Antibody Fv variants against a Leptospira CENP-V/GFA domain-containing protein

The target is a CENP-V/GFA domain-containing protein from Leptospira: MSLKKYLGSCRCKKVRFEVWIDLTQGTFKCNCTSCIKARFWGASALPENFKYLEGEKEITVYSTRIDGMFCKHCGVGIGGGGDIPEAGGKFIAINLGALDNLDPKEWASAPVSYLDGLHDRWDREPEFISHL

The starting Fv, numbered sequentially along each chain (H: heavy, L: light, target residues unprefixed), is: VH: EVQLQQSGPELVQPGASVKISCKTSGYTSPFLVIHWVKQSHGKSLEWIGGILFNLGQTSYKQSFKDKATLTVDKSSSTAYMELNSLTSEDSAVYYCATNYFGYWGQGTLVTVSA VL: DILLTQSPAILSVSPGERVSFSCRASQSVSNRFHWFQQRINGSPRLLIEYATELVSGIPSRFSGSGSGTDFTLTINSVESEDIADYYCQQFYSSPWTFGSGTKLEIK

Here is the predicted structure of the unmutated complex.
Amino acid sequence: MSLKKYLGSCRCKKVRFEVWIDLTQGTFKCNCTSCIKARFWGASALPENFKYLEGEKEITVYSTRIDGMFCKHCGVGIGGGGDIPEAGGKFIAINLGALDNLDPKEWASAPVSYLDGLHDRWDREPEFISHL
Amino acid sequence: EVQLQQSGPELVQPGASVKISCKTSGYTSPFLVIHWVKQSHGKSLEWIGGILFNLGQTSYKQSFKDKATLTVDKSSSTAYMELNSLTSEDSAVYYCATNYFGYWGQGTLVTVSA
Amino acid sequence: DILLTQSPAILSVSPGERVSFSCRASQSVSNRFHWFQQRINGSPRLLIEYATELVSGIPSRFSGSGSGTDFTLTINSVESEDIADYYCQQFYSSPWTFGSGTKLEIK
């Protein structure tokens, strides 16, 4: 058993969603400009494992980046879409901070990968990670 | 740094299938892609497809779509390629490689005997 | 598919000579382009990434130039350990494609 259902929302609760992810397979932080500015700590999911429950119309898509979807009312980012054409295409990145029922012990135990997205290197860790 | 270790040489008969492994070690990320490349007798290098290691999504060159099947086993950090319905044209060295082809496995020789 | 045409098929040079490898793409690939070395019985080894950037650990006698459709790999002063096949590769548009290679021989 690897996938678990999580419920998530923005701060004002106008956006609500569910996602199935396996946190034991890892979480990530990235040094690219958008992830740094958003303080993004995420996990990836297949698009079919993500579903809006309420408030899809309340999302502003700032960009096509993995941190580009925000509640237009309260500004909380819930994640974003990504696309890796050489490996089957679209996926969803979820902001772990937007999950409502993520147990702190479960989150603290999840593996973290540090990604060198600033240089478009998804197969290596950046030189500096402690600020991420 | 990522290291890729492939399974050993295979001698197989026409019509059979073969499954090649590519074990990853060192750094692994949820956005790691494992590419598979065929090098035919001579010097040709040909991209077969890629798999997103964490999610198992795949993409294939059209000519390999019915020939190759890419999978991952996350618990063992191993990517696999299965080649089916083998013919002599499938005899080649097969490599796995990471995103942007910065790290390569050592290659796996597949020989399909008549 | 984007075709990569490498020329010539074989380069024969003396040690110490400057040598250049040519690769032409059938359409622009911007800088999404790599050069690889493959010694006999070895795996491909990345030499130049993003058309011009020398990979860490590769000797400084190697360099890459070009963008768009015309790309060149240069070895300033060939050494005997440089005997290998050299391949170009684009990663601009799927499917990713490779050139047919240029063999470097030492006279």

All structures and effects on binding are computed predictions, not measurements.

All told, the H:N54S/H:Q57R variant is predicted to bind about as well as the parent, the best design so far, and is not kept. In CDR-H2, the shorter H:S54 loses the hydrogen bond to S44. H:R57 still lies against L46 and G88, and bonds to the backbone of G88 instead of K90.

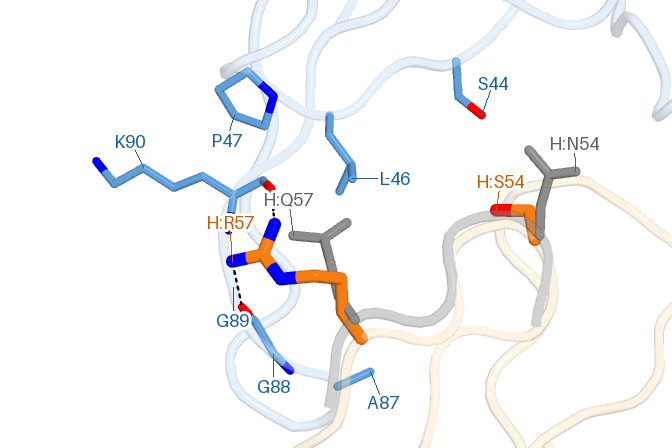
H:N54S/H:Q57R near S44, L46, G88 and K90, with old side chains gray, new ones orange and target residues blue. Throughout, dashed lines are the polar contacts of just the one model drawn; the text counts only contacts that most of the models share.

On evaluation, H:S29D/H:S59T has weaker predicted binding than the parent and is dropped. Position H:29 in CDR-H1 loses its hydrogen bond to the W122 backbone, and H:59 in CDR-H2 loses its bond to the P85 backbone, although threonine stays against E86 and A87. Either replacement could be responsible.

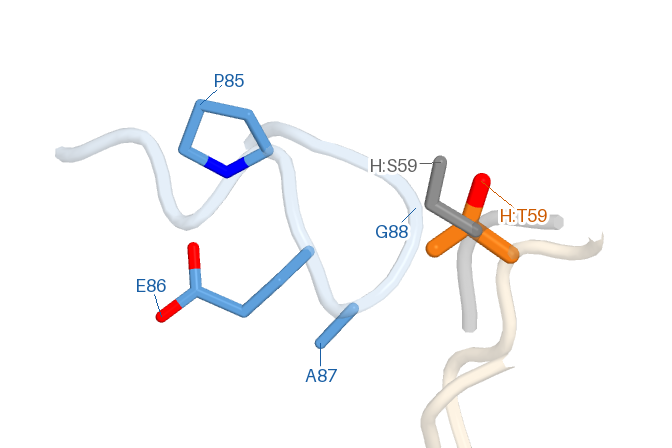
H:S59T beside P85, E86, A87 and G88.

If H:N54S/H:S59Y is introduced, the predicted result is a large impairment, so the parent stays. The original residues hydrogen-bond to S44 and the P85 backbone, but the variant cannot be placed reliably on the target. Since H:N54S is tolerated in the first variant, crowding by the bulky tyrosine is the likelier cause.

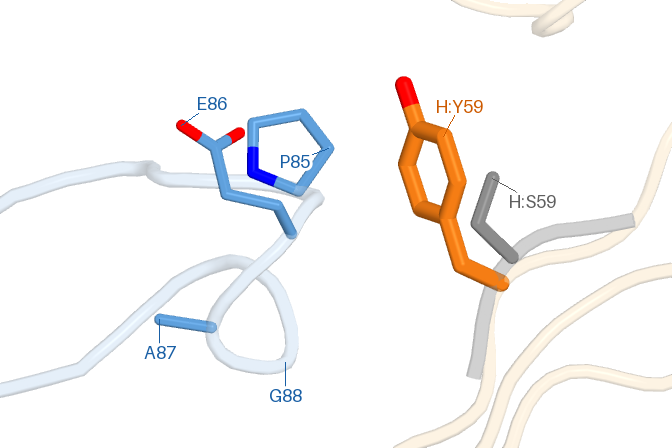
H:S59Y with the target loop from P85 to G88.

Variant H:Y27Q/H:L55Y is modelled as looser than the parent and is set aside. In the parent, H:Y27 of CDR-H1 rests on D123, and H:L55 of CDR-H2 fits against S44, A45, L46 and F91. The new complex is too uncertain to show whether removing one ring or adding the other does the harm.

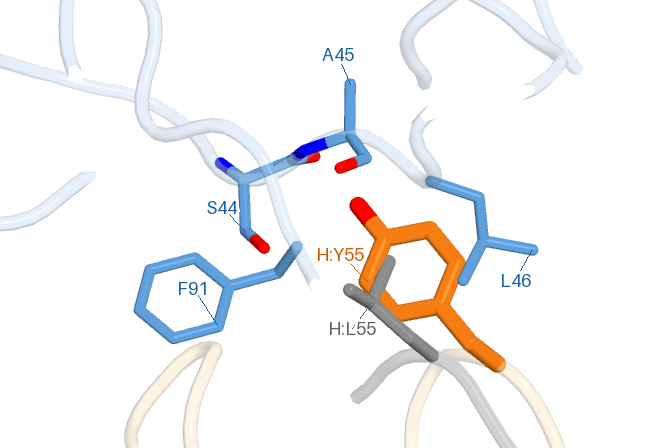
H:L55Y with S44, A45, L46 and F91.

Overall, the H:S29I variant is expected to bind much as the parent does and is not adopted. Isoleucine cannot make serine's hydrogen bond to the W122 backbone and only grazes S113, W122 and D123. That bond therefore seems dispensable, and its loss alone probably does not explain the H:S29D/H:S59T result.

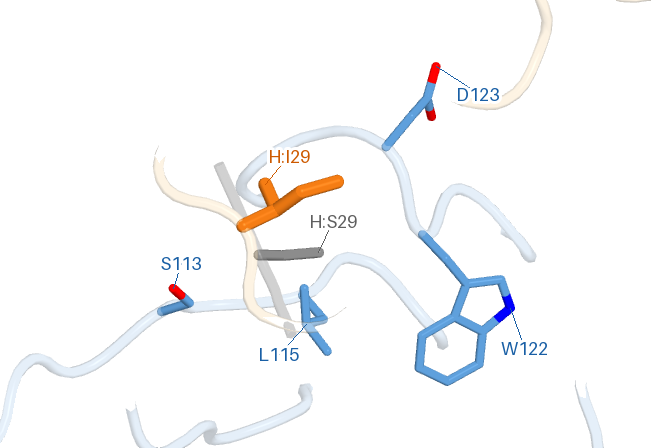
H:S29I near S113, L115, W122 and D123.

Evaluation of H:S29N/H:Q57M predicts stronger binding, and it becomes the parent. H:N29 preserves the bond to the W122 backbone. H:M57 gives up glutamine's bond to the K90 backbone but lies against K90 and F91 as well as L46 and G88. A flexible nonpolar side chain plausibly suits this patch, though neither replacement is tested alone.

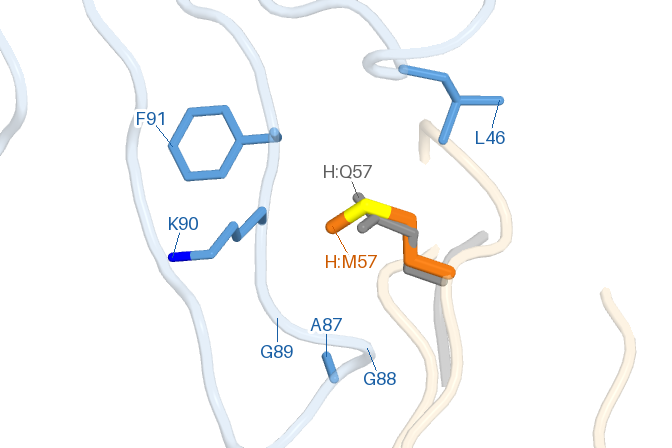
H:Q57M among L46, G88, K90 and F91.

With H:G50R/L:R32H introduced, predicted binding falls sharply, and the pair is discarded. No dependable arrangement emerges for the variant. In the parent, H:G50 of CDR-H2 just reaches E86 and A87, while L:R32 of CDR-L1 forms a salt bridge with D120. Arginine may not fit in glycine's place, and a mostly neutral histidine would probably forfeit the bridge.

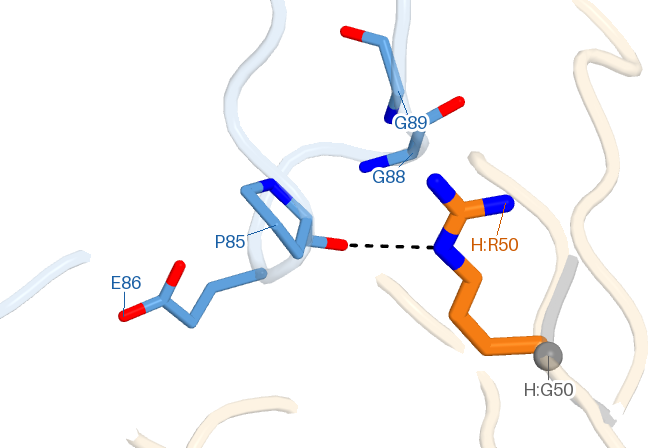
H:G50R with P85, E86, G88 and G89.

Variant H:N99D is computed to be on par with the parent, which stays. This CDR-H3 asparagine has no consistent target contact in the parent, and aspartate only brushes D123, perhaps too lightly for the like charges to matter.

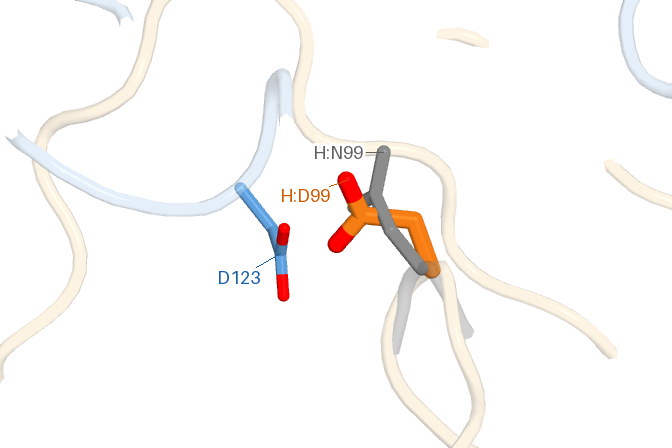
H:N99D beside D123.

All told, the L:S94V variant is predicted to bind far more strongly and becomes the parent. Serine at this CDR-L3 position makes no lasting contact, whereas valine sits against P85 and E86. Its branched hydrocarbon probably covers the proline ring and the nonpolar stem of glutamate. Elsewhere, H:F31 regains contact with W122, and H:S59 adds a bond to the G88 backbone.

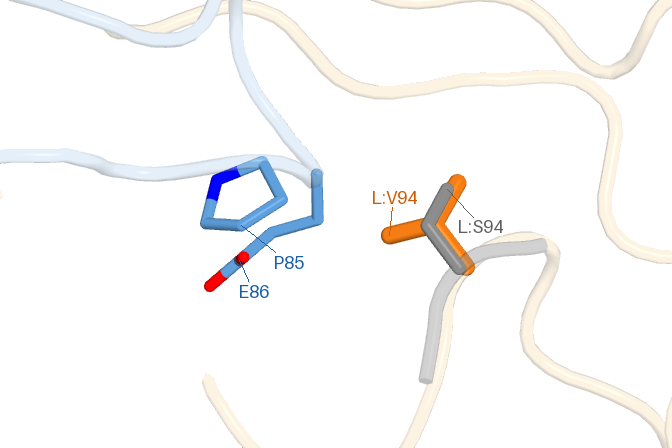
L:S94V beside P85 and E86.

On evaluation, H:L52V/H:L55F has much weaker predicted binding than the parent and is dropped. Both CDR-H2 positions keep their partners: H:V52 touches I84 and now A87, and H:F55 covers S44, A45 and L46. However, H:N54 loses its bond to S44, H:P30 leaves F28 and H:F31 leaves W122. The altered side-chain sizes may shift how the heavy chain sits.

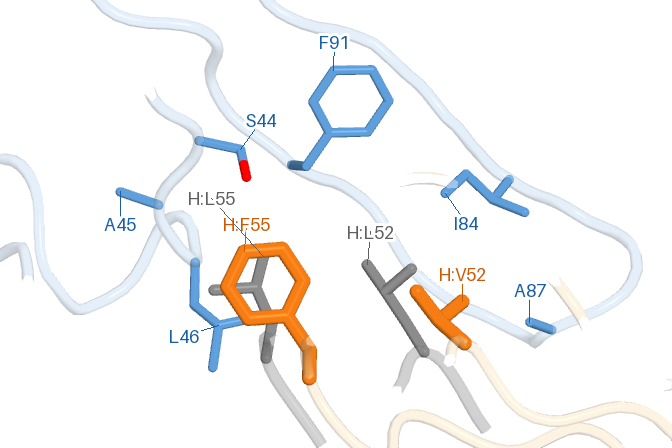
H:L52V/H:L55F near S44, A45, L46, I84 and A87.

If H:F31H is introduced, predicted binding is impaired, so phenylalanine stays. In CDR-H1 it nestles among F28, F91, L115 and W122. Histidine retains F28 and F91 but loses the others, and it bonds to S44 while H:N54 ceases to. The smaller, polar ring appears to fill this hydrophobic site less well.

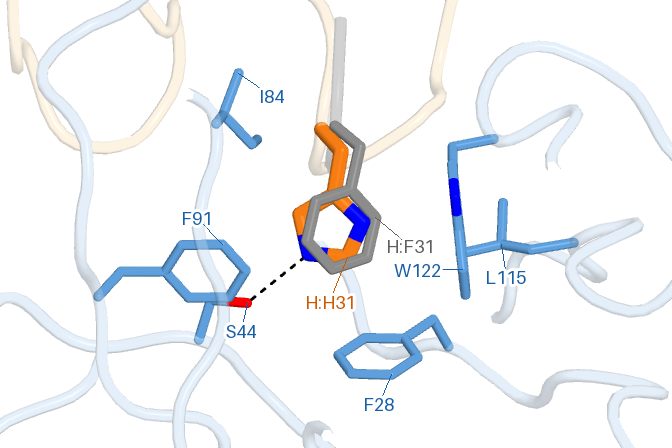
H:F31H among F28, S44, F91, L115 and W122.

Variant H:S59D/H:Y100D is modelled as far looser than the parent and is rejected. H:D59 loses serine's bonds to the P85 and G88 backbone while remaining against E86. In CDR-H3, H:D100 loses tyrosine's bond to the D120 backbone and its contact with R121, and puts negative charge close to D123. Lost bonds and repulsion may both contribute.

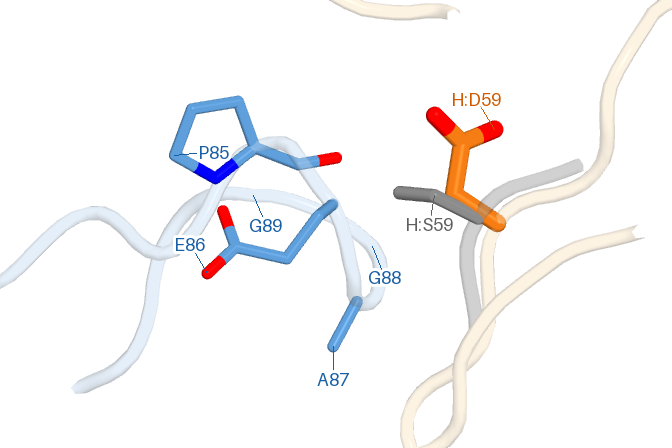
H:S59D with the target loop from P85 to G89.

Overall, the H:P30A/H:F101L variant is expected to bind more strongly and becomes the parent. In CDR-H1, H:A30 trades proline's contact with F28 for G26 and makes a backbone hydrogen bond to S113, possibly because removing the ring frees the backbone. Neither residue at H:101 in CDR-H3 steadily touches the target, though an indirect effect is possible. Meanwhile, L:E49 moves its salt bridge from R121 to R124, and L:E53 pairs with R121. The gain cannot be assigned to either replacement.

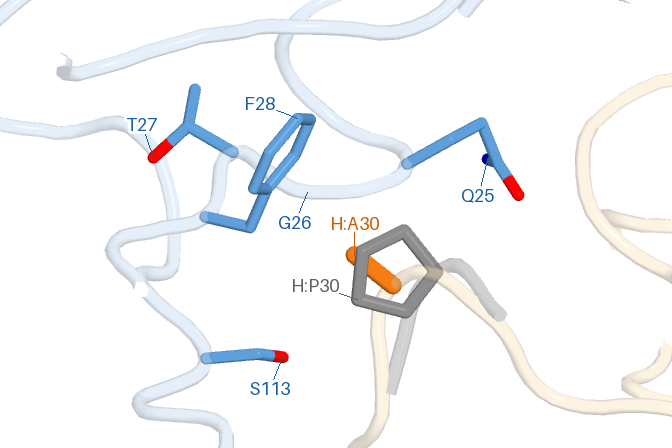
H:P30A near G26, F28 and S113.

Evaluation of H:N54S/L:R32K predicts binding about as strong as the parent's, so the parent is retained. H:S54 loses the bond to S44 and most contact with Q25. L:K32 lacks arginine's bond to the D120 backbone but keeps the salt bridge, suggesting that charge matters more here.

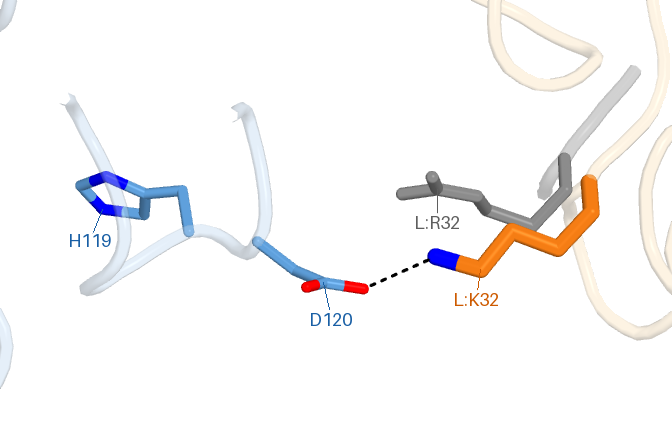
L:R32K beside H119 and D120.

If L:V94I is introduced, predicted binding is essentially unchanged, and valine stays. Isoleucine meets the same P85 and E86, and its extra carbon finds no new partner.

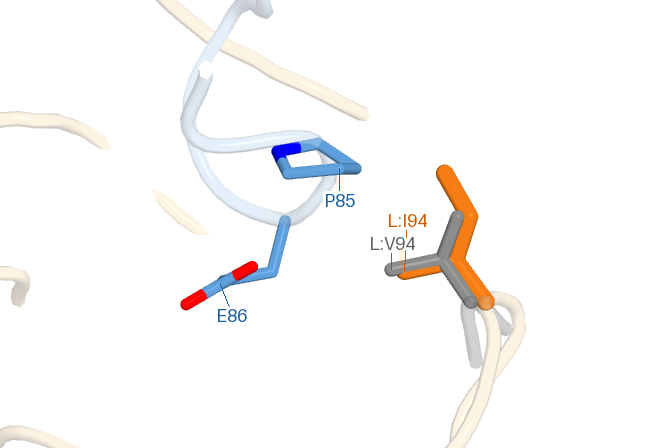
L:V94I beside P85 and E86.

The best design, predicted to bind far more strongly than the start and with a confidently modelled interface, is H:S29N/H:P30A/H:Q57M/H:F101L/L:S94V: VH: EVQLQQSGPELVQPGASVKISCKTSGYTNAFLVIHWVKQSHGKSLEWIGGILFNLGMTSYKQSFKDKATLTVDKSSSTAYMELNSLTSEDSAVYYCATNYLGYWGQGTLVTVSA VL: DILLTQSPAILSVSPGERVSFSCRASQSVSNRFHWFQQRINGSPRLLIEYATELVSGIPSRFSGSGSGTDFTLTINSVESEDIADYYCQQFYSVPWTFGSGTKLEIK

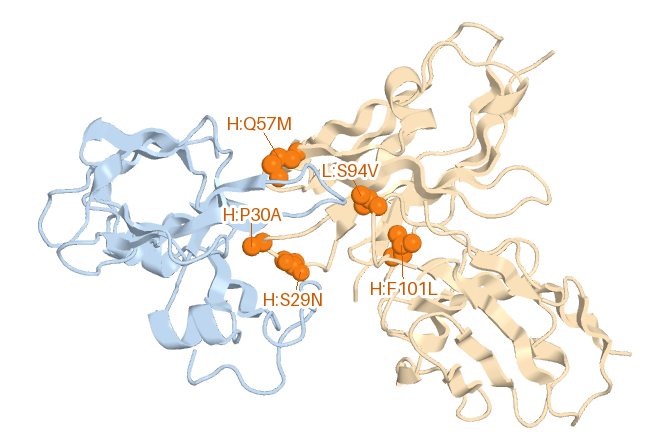
The final complex, with the target pale blue, the binder pale orange and side chains that differ from the start as orange spheres.

The predictions favor nonpolar cover for the target's hydrophobic patches. The clearest cases are valine or isoleucine at L:94 against P85 and E86, and phenylalanine at H:31 among F28, F91, L115 and W122. Methionine at H:57 with asparagine at H:29, and alanine at H:30 with leucine at H:101, are favored as pairs. Paired replacements also suggest keeping leucines at H:52 and H:55, a small hydrogen-bonding serine at H:59 beside the P85–G88 loop, and a positive charge at L:32 facing D120. The side-chain hydrogen bonds of H:29 and H:54 appear less important.

The predictions disfavor histidine at H:31 and, with less certainty about the individual cause, bulky residues at H:50, H:55 or H:59 and aspartate next to the target's acidic E86 or D123 at H:59 or H:100.